Nanobody variants against thioredoxin

The target was thioredoxin, with the sequence: MKIEILGSGCSKCKELEKRAKEAISRKGLKIDVEHIYDNDKIIERNVFVTPALSIDGKVVVSGRVPSVDELLLLIK

The starting nanobody, numbered sequentially along its chain, was: QVQLVESGGGLVQAGDSLRLACAASGITDSIDVYGWFRQAPGKEREYIARINVGSGSAYYADSVKGRYTISRDNAKNTAYLQMNSLKPEDTANYYCAALEKYTSGGNPRYNLYWGQGTQVTVSS

Modelled complex:
């Protein structure tokens, strides 16, 4: 399972990454979170509102920072 | 809008089994995931399991793996949690949760819904 944070490193992007790592930790998963900063790569994934989170290449959230509880349910 | 109602909680002895149900009502066509959480007195809420409505794929927290089974009946819009080999440390208020998936502005969005909880008490 591959988890990516898409965004330019703003405060919302950092918070999303933090919450994603917390959810991963609570699920007992040993996976890395990749942060994609490159605008061309972000657009290539059809992401036009950041921050965004993708799971296995599919964007599941964009333009908001979900709660840890929501992320616990989104992450497989 | 979705409403979730849990049932099946109660007082049991260590080693017993219980089956919880989470009945969804309202606009249920868009429910993507059911989940179960629990909260013991004085502790933070703990994630325990989730099931994908479409695929039926289930995932479990390590604390309950092998003892709990999550399932769903899509015709009844209901998720279940079968709890076996119950221990006193499983004593908690158990909450059902659901993610409703929709699209806004071409992007996937989710609404998170919670039930009111059902108490499970396991005596030694």
């Amino acid at each position: 399972m591959k988890i990516e944070i898409l965004g330019s490193g703003c405060s919302k992007c950092k918070e999303l990454e933090k919450r994603a790592k917390e959810a991963i930790s609570r699920k007992g998963l040993k996976i890395d979170v990749e942060h994609i900063y490159d605008n061309d790569k972000i657009i290539e994934r059809n992401v036009f509102v950041t921050p965004a989170l993708s799971i296995d290449g599919k964007v599941v959230v964009s333009g908001r920072v979900p709660s840890v509880d929501e992320l616990l349910l989104l992450i497989k | 809008q979705v409403q979730l109602v849990e049932s099946g909680g109660g007082l049991v002895q260590a080693g017993d089994s219980l089956r919880l149900a989470c009945a969804a009502s309202g606009i249920t066509d868009s429910i993507d995931v059911y989940g179960w959480f629990r909260q013991a007195p004085g502790k933070e809420r703990e994630y325990i399991a989730r099931i994908n409505v479409g695929s039926g794929s289930a995932y479990y927290a390590d604390s309950v793996k092998g003892r709990y089974t999550i399932s769903r009946d899509n015709a009844k819009n209901t998720a279940y949690l079968q709890m076996n080999s119950l221990k006193p440390e499983d004593t908690a208020n158990y909450y059902c949760a659901a993610l409703e998936k929709y699209t806004s502005g071409g992007n996937p969005r989710y609404n998170l819904y919670w039930g009111q909880g059902t108490q499970v008490t396991v005596s030694s």

All structures and effects on binding described here came from a prediction model, and none was measured in the laboratory.

When Tyr59Phe was introduced into the starting nanobody, the first parent, the predicted complex was about as tight as before. Tyr59, in CDR2, lay against the target's Lys76, and phenylalanine did the same. The swap removed only the hydroxyl group, which suggested that the ring was enough for this contact. The parent was kept.

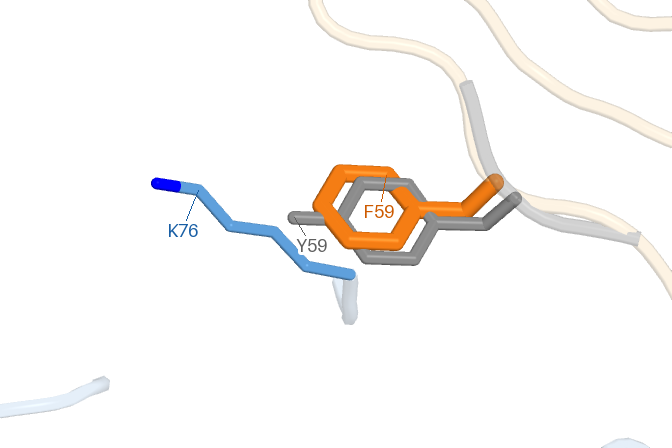
Tyr59Phe beside the target's Lys76, with the old side chain in gray, the new one in orange and target residues in blue. Throughout, dashed lines are the polar contacts of just the one model drawn; the text goes by what most predictions agree on, which may be fewer bonds.

The Arg50Lys variant seemed, in the model, to bind about as strongly as the parent, and was not carried forward. Arg50, also in CDR2, rested on the target's Leu73 and hydrogen-bonded to its backbone. Lysine, another long, positively charged side chain, preserved both interactions, though its charge sat close to the like charge of the target's Lys27.

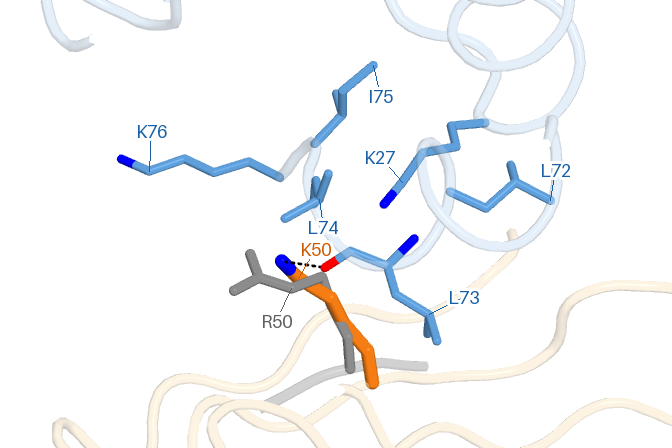
Arg50Lys with the target's Lys27, Leu73 and Lys76 among the residues shown.

The Asn107Asp variant was predicted to lose a great deal of affinity and was dropped. Asn107, in CDR3, had formed a hydrogen bond with Ser62 on a strand of the target. With aspartate, the model could not place the nanobody reliably. The two side chains are nearly the same shape, so the new negative charge, which is costly to shield from water, was a plausible cause.

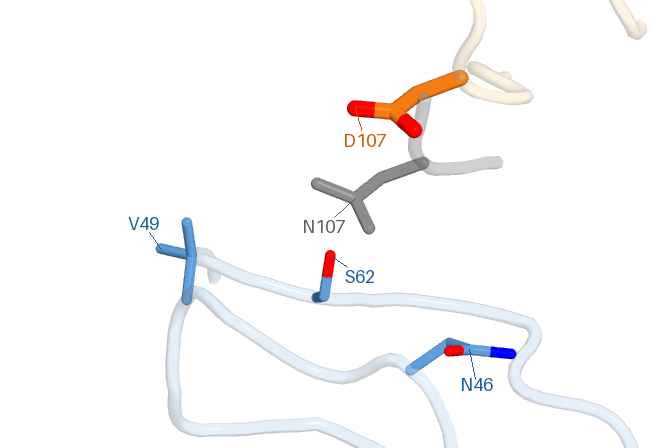
Asn107Asp laid onto the parent's pose, near the target's Asn46, Val49 and Ser62.

With Tyr110Lys introduced, the modelled complex was much weaker, so the parent stayed. The CDR3 residue Tyr110 had leaned on the target's Leu74, while the lysine variant had no dependable binding pose. A charged, flexible side chain probably made a poor partner for this greasy part of the target.

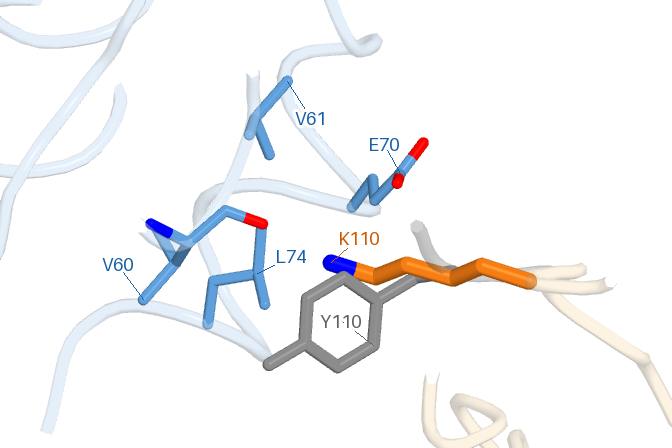
Tyr110Lys overlaid on the parent's pose, with the target's Val60, Val61, Glu70 and Leu74.

It seemed from the prediction that the Val33Ala variant bound far less strongly than the parent, and it was discarded. Val33, in CDR1, sat against Leu73 on a target helix. Once it was trimmed to alanine, the model no longer settled on a trustworthy complex. The branched side chain likely supplied hydrophobic cover for Leu73 that a methyl group could not.

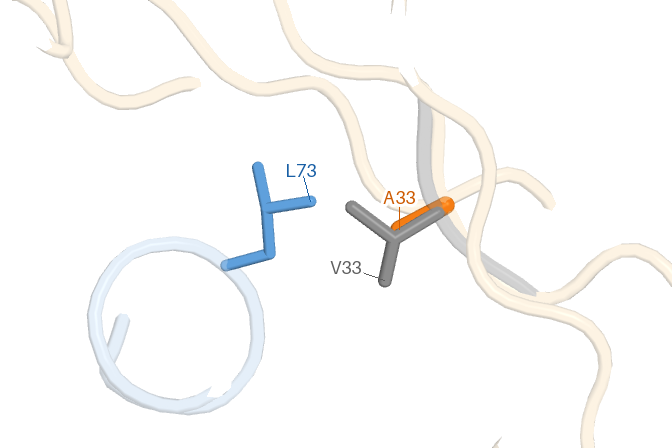
Val33Ala placed on the parent's pose, next to the target's Leu73.

The Tyr110Phe variant was expected to lose much of the parent's affinity and was set aside. Phenylalanine retained the ring that had met the target's Leu74, yet the variant could not be docked with any certainty. The parent's contacts did not explain why removing the hydroxyl mattered so much.

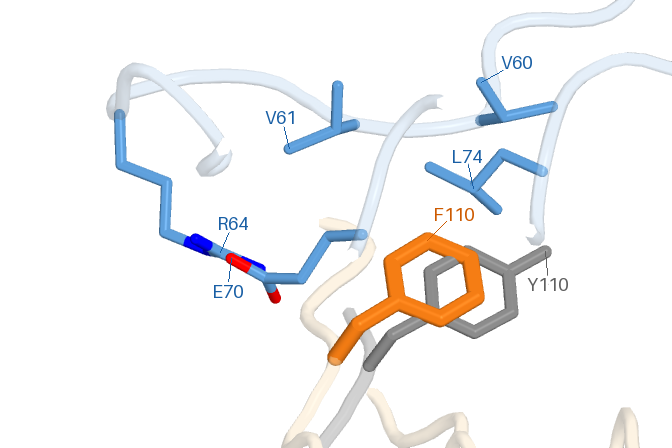
Tyr110Phe among the target's Val60, Val61, Arg64, Glu70 and Leu74.

When Arg50Asp was introduced, the predicted complex was tighter, and this variant became the parent. Aspartate gave up the arginine's hydrogen bond to the backbone of the target's Leu73, but still touched that residue and formed salt bridges with the target's Lys27 and Lys76. Elsewhere, the nanobody's Tyr47 lost its hydrogen bond to Lys27, and its Asn107 lost the one to Ser62. The charge pairing apparently outweighed these losses. Arginine and lysine had both put a positive charge near the target's lysines, whereas an acid complemented them.

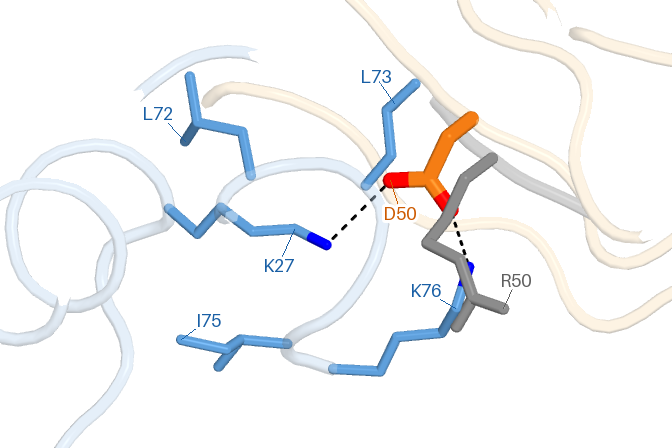
Arg50Asp with the target's Lys27, Leu72, Leu73, Ile75 and Lys76.

The Asn107Thr variant appeared to match the new parent in computed binding strength and was not adopted. Asn107 by then had no stable contact with the target, and threonine only grazed the target's Ser62. The nanobody's Arg109 also came near the like charge of the target's Arg64. The tolerance for a small, neutral replacement fitted the idea that charge had been the trouble with aspartate, although that swap was made in a different parent.

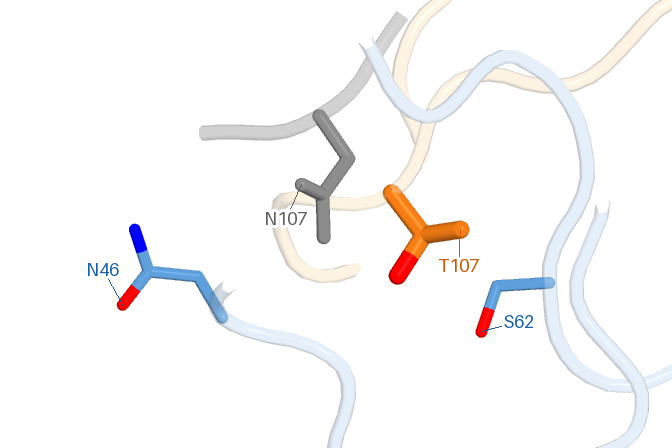
Asn107Thr near the target's Asn46 and Ser62.

The Leu99Ala variant was predicted to lose affinity, leaving the parent in place. Leu99, in CDR3, reached the target's Glu70, Leu73 and Leu74, but alanine only brushed Leu73. Other nanobody residues adjusted: Leu112 moved from the target's Asp69 to Leu73, and Asp32 replaced Asp50 in the salt bridge with Lys76. These shifts apparently did not make up for the hydrophobic bulk removed from the face of the helix.

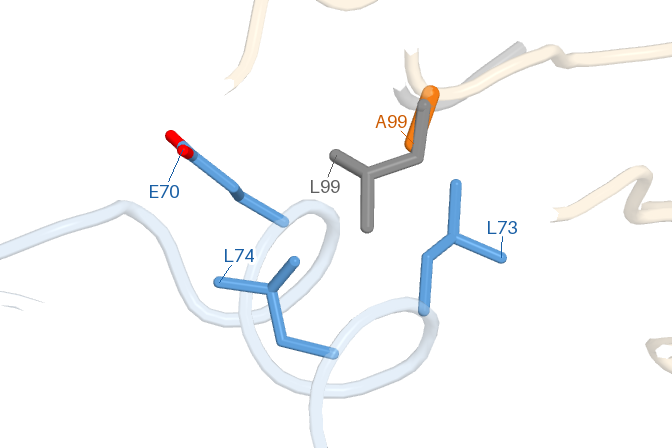
Leu99Ala facing the target's Glu70, Leu73 and Leu74.

Introducing Gly105Tyr left the modelled complex about as tight as the parent's, and the swap was not kept. Neither glycine nor tyrosine made a lasting contact from this part of CDR3, though the nanobody's Arg109 again approached the target's Arg64. The large ring presumably added little because it had no target surface to cover.

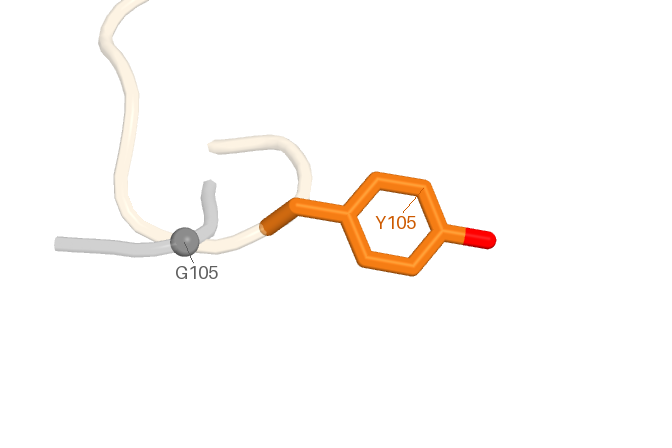
Gly105Tyr, with no target residue close enough to be drawn.

It seemed that the Tyr110Leu variant bound far more strongly than the parent in the model, and it became the next parent, carrying Arg50Asp/Tyr110Leu. Tyrosine had lain against the target's Val60 and Leu74. Leucine instead met Val61 and Pro66, while the backbone hydrogen bond from this position to the target's Arg64 remained. The nanobody's Pro108 also gained contact with Val61. A compact, branched hydrophobic side chain probably fitted between the target's strand and the following loop better than a flat ring, letting the neighboring part of CDR3 settle against the strand.

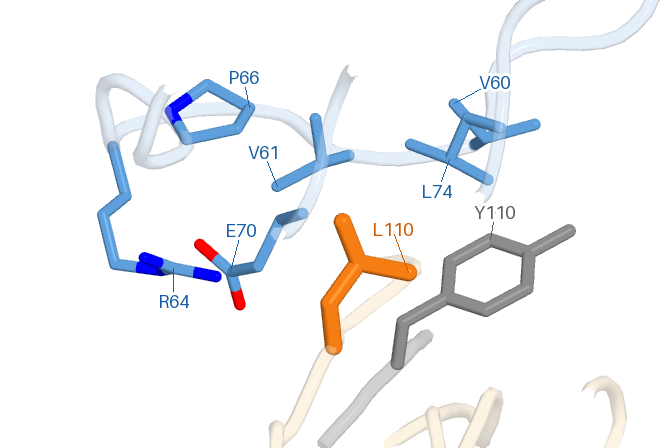
Tyr110Leu with the target's Val60, Val61, Arg64, Pro66, Glu70 and Leu74.

The Leu110Phe variant was expected to lose a large share of that affinity, so leucine stayed. Phenylalanine kept the backbone hydrogen bond to the target's Arg64 and the contact with Val61, but left Pro66 and lay against Val60 and Leu74, much as tyrosine had. The nanobody's Pro108 lost touch with the target's Val59, while its Tyr59 picked up Lys27. Since phenylalanine is also hydrophobic, leucine's advantage appeared to depend on size and shape.

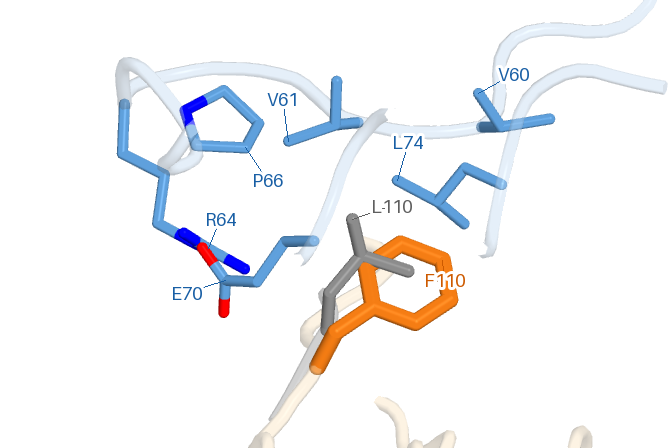
Leu110Phe with the target's Val60, Val61, Arg64, Pro66 and Leu74 among the residues drawn.

When Pro108Thr was introduced, the predicted complex was weaker, and the parent was retained. Pro108 had spanned the target's Val59, Val60 and Val61. Threonine held only Val61 of these, but hydrogen-bonded to the backbone of Ser62 through both its own backbone and its side chain. The rest of CDR3 adjusted, with Lys101 bonding to the backbone of the target's Val60, Gly106 bonding to Ser62, Asn107 reaching Val49, and Leu110 losing Val61. The added hydrogen bonds were apparently worth less than proline's nonpolar contact with the valines, and perhaps its stiffening of the loop.

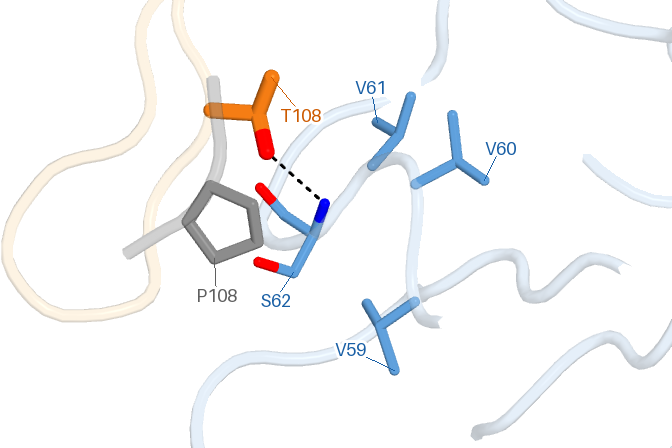
Pro108Thr beside the target's Val59, Val60, Val61 and Ser62.

The Arg109Lys variant seemed to bind about as strongly as the parent in the prediction and was not taken further. Both side chains made only glancing contact with the target's Val60. Although it sat between Pro108 and Leu110 in CDR3, this residue appeared peripheral, and the swap preserved its charge.

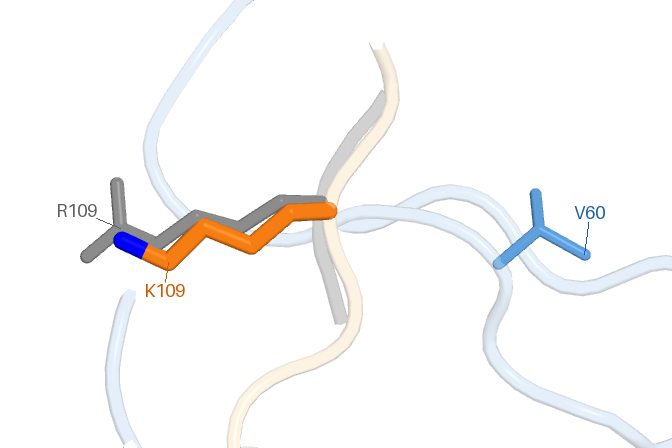
Arg109Lys near the target's Val60.

The Leu99Pro variant was predicted to lose affinity heavily and was dropped. Proline still met the target's Leu73 but no longer reached Glu70 or Leu74. The nanobody's Leu110 also came away from Val61 and Pro66, and its Asp50 lost the salt bridge to Lys76, while its Tyr59 gained contact with Lys27. Like alanine, proline lacked leucine's reach. Its constrained backbone may also have distorted CDR3, which would account for the larger predicted loss.

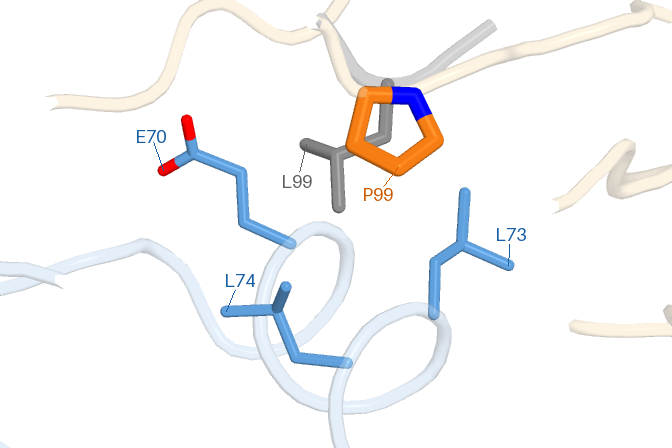
Leu99Pro opposite the target's Glu70, Leu73 and Leu74.

With Leu110Pro introduced, the computed complex was much weaker, and the parent stood. Proline only skimmed the target's Arg64 and Glu70, losing the contacts with Val61 and Pro66 and the backbone hydrogen bond to Arg64. The nanobody's Pro108 left the valine strand altogether, and new contacts from its Tyr102 to Val60 and its Arg109 to Arg64 did not compensate. Proline has no backbone NH to donate and restricts the turn of the chain, either of which could have unseated the loop.

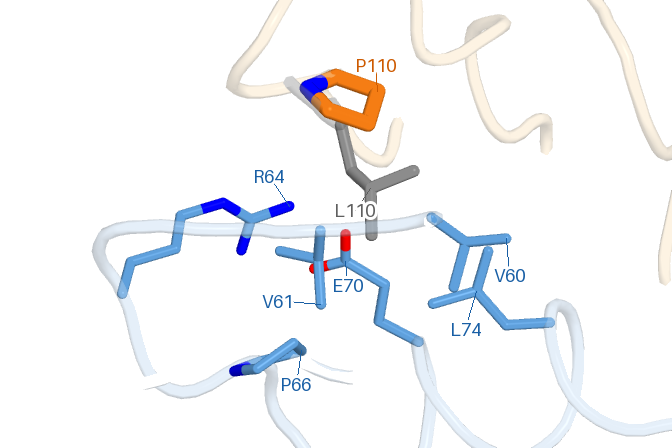
Leu110Pro with the target's Val60, Val61, Arg64, Pro66, Glu70 and Leu74.

It seemed from the model that the Ala97Arg variant bound far less strongly than the parent, and it too was discarded. Ala97, at the base of CDR3, lightly touched the target's Leu73. With arginine there, no credible pose emerged. A long, charged side chain probably had no room beside that hydrophobic residue, even with the target's acidic Asp69 and Glu70 nearby.

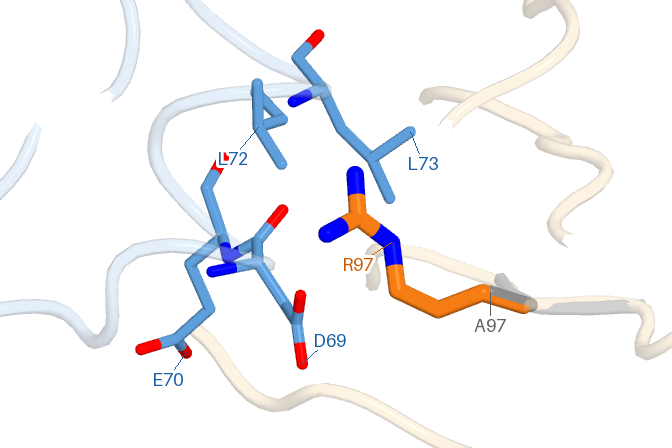
Ala97Arg superimposed on the parent's pose, with the target's Asp69, Glu70, Leu72 and Leu73.

The Asn111Arg variant was expected to keep the parent's affinity and was not adopted. Asn111, in CDR3, made only marginal contact with the target's Glu70, and so did arginine. Opposite charges might have paired here, but no salt bridge appeared in the model.

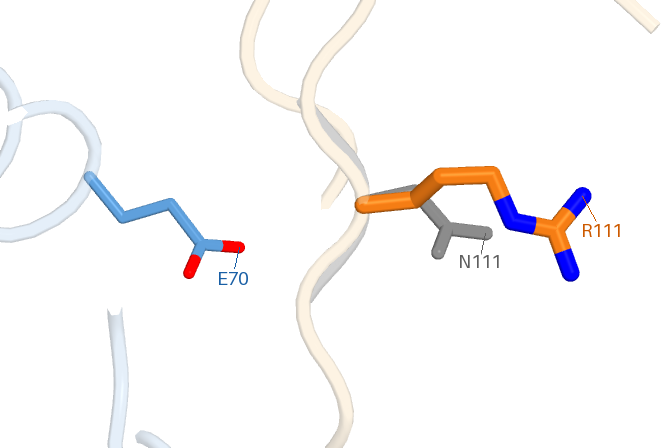
Asn111Arg near the target's Glu70.

The best design overall was Arg50Asp/Tyr110Leu, which had a confidently modelled interface and was predicted to bind far more strongly than the starting nanobody. Its sequence was: QVQLVESGGGLVQAGDSLRLACAASGITDSIDVYGWFRQAPGKEREYIADINVGSGSAYYADSVKGRYTISRDNAKNTAYLQMNSLKPEDTANYYCAALEKYTSGGNPRLNLYWGQGTQVTVSS

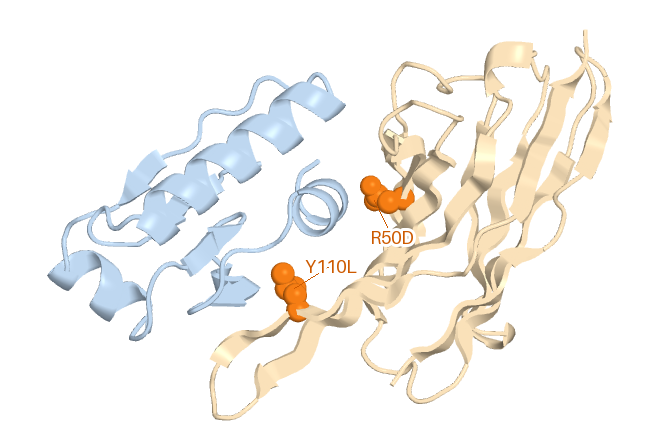
The whole final complex, with thioredoxin in pale blue, the nanobody in pale orange and the side chains of Asp50 and Leu110 as orange spheres.

Taken together, the predictions favored close-fitting hydrophobic side chains over two neighboring parts of thioredoxin. On the helix bearing Leu73 and Leu74, they favored the nanobody's Val33 and Leu99 over smaller replacements, and a small residue at position 97 over arginine. Along the target's valine strand and the loop after it, they favored Pro108 across Val59, Val60 and Val61, and Leu110 against Val61 and Pro66 with its backbone bonded to Arg64. Position 110 was especially selective, with leucine preferred to tyrosine, and phenylalanine, lysine and proline all faring poorly.

Around these patches, the predictions favored an acid at nanobody position 50 to pair with the target's Lys27 and Lys76, and accepted either tyrosine or phenylalanine at position 59. The framework also contributed, although it was never varied: Arg45 formed a salt bridge with the target's Asp69, and Phe37, Tyr47 and Trp114 lay along the same helix, as did Leu112 of CDR3. Positions 105, 109 and 111 tolerated the swaps tried without a predicted gain. The changes to avoid, according to the model, were shrinking the side chains that covered Leu73, putting charge at positions 97, 107 or 110, placing proline at 99 or 110, and trading the nonpolar contacts of Pro108 for hydrogen bonds.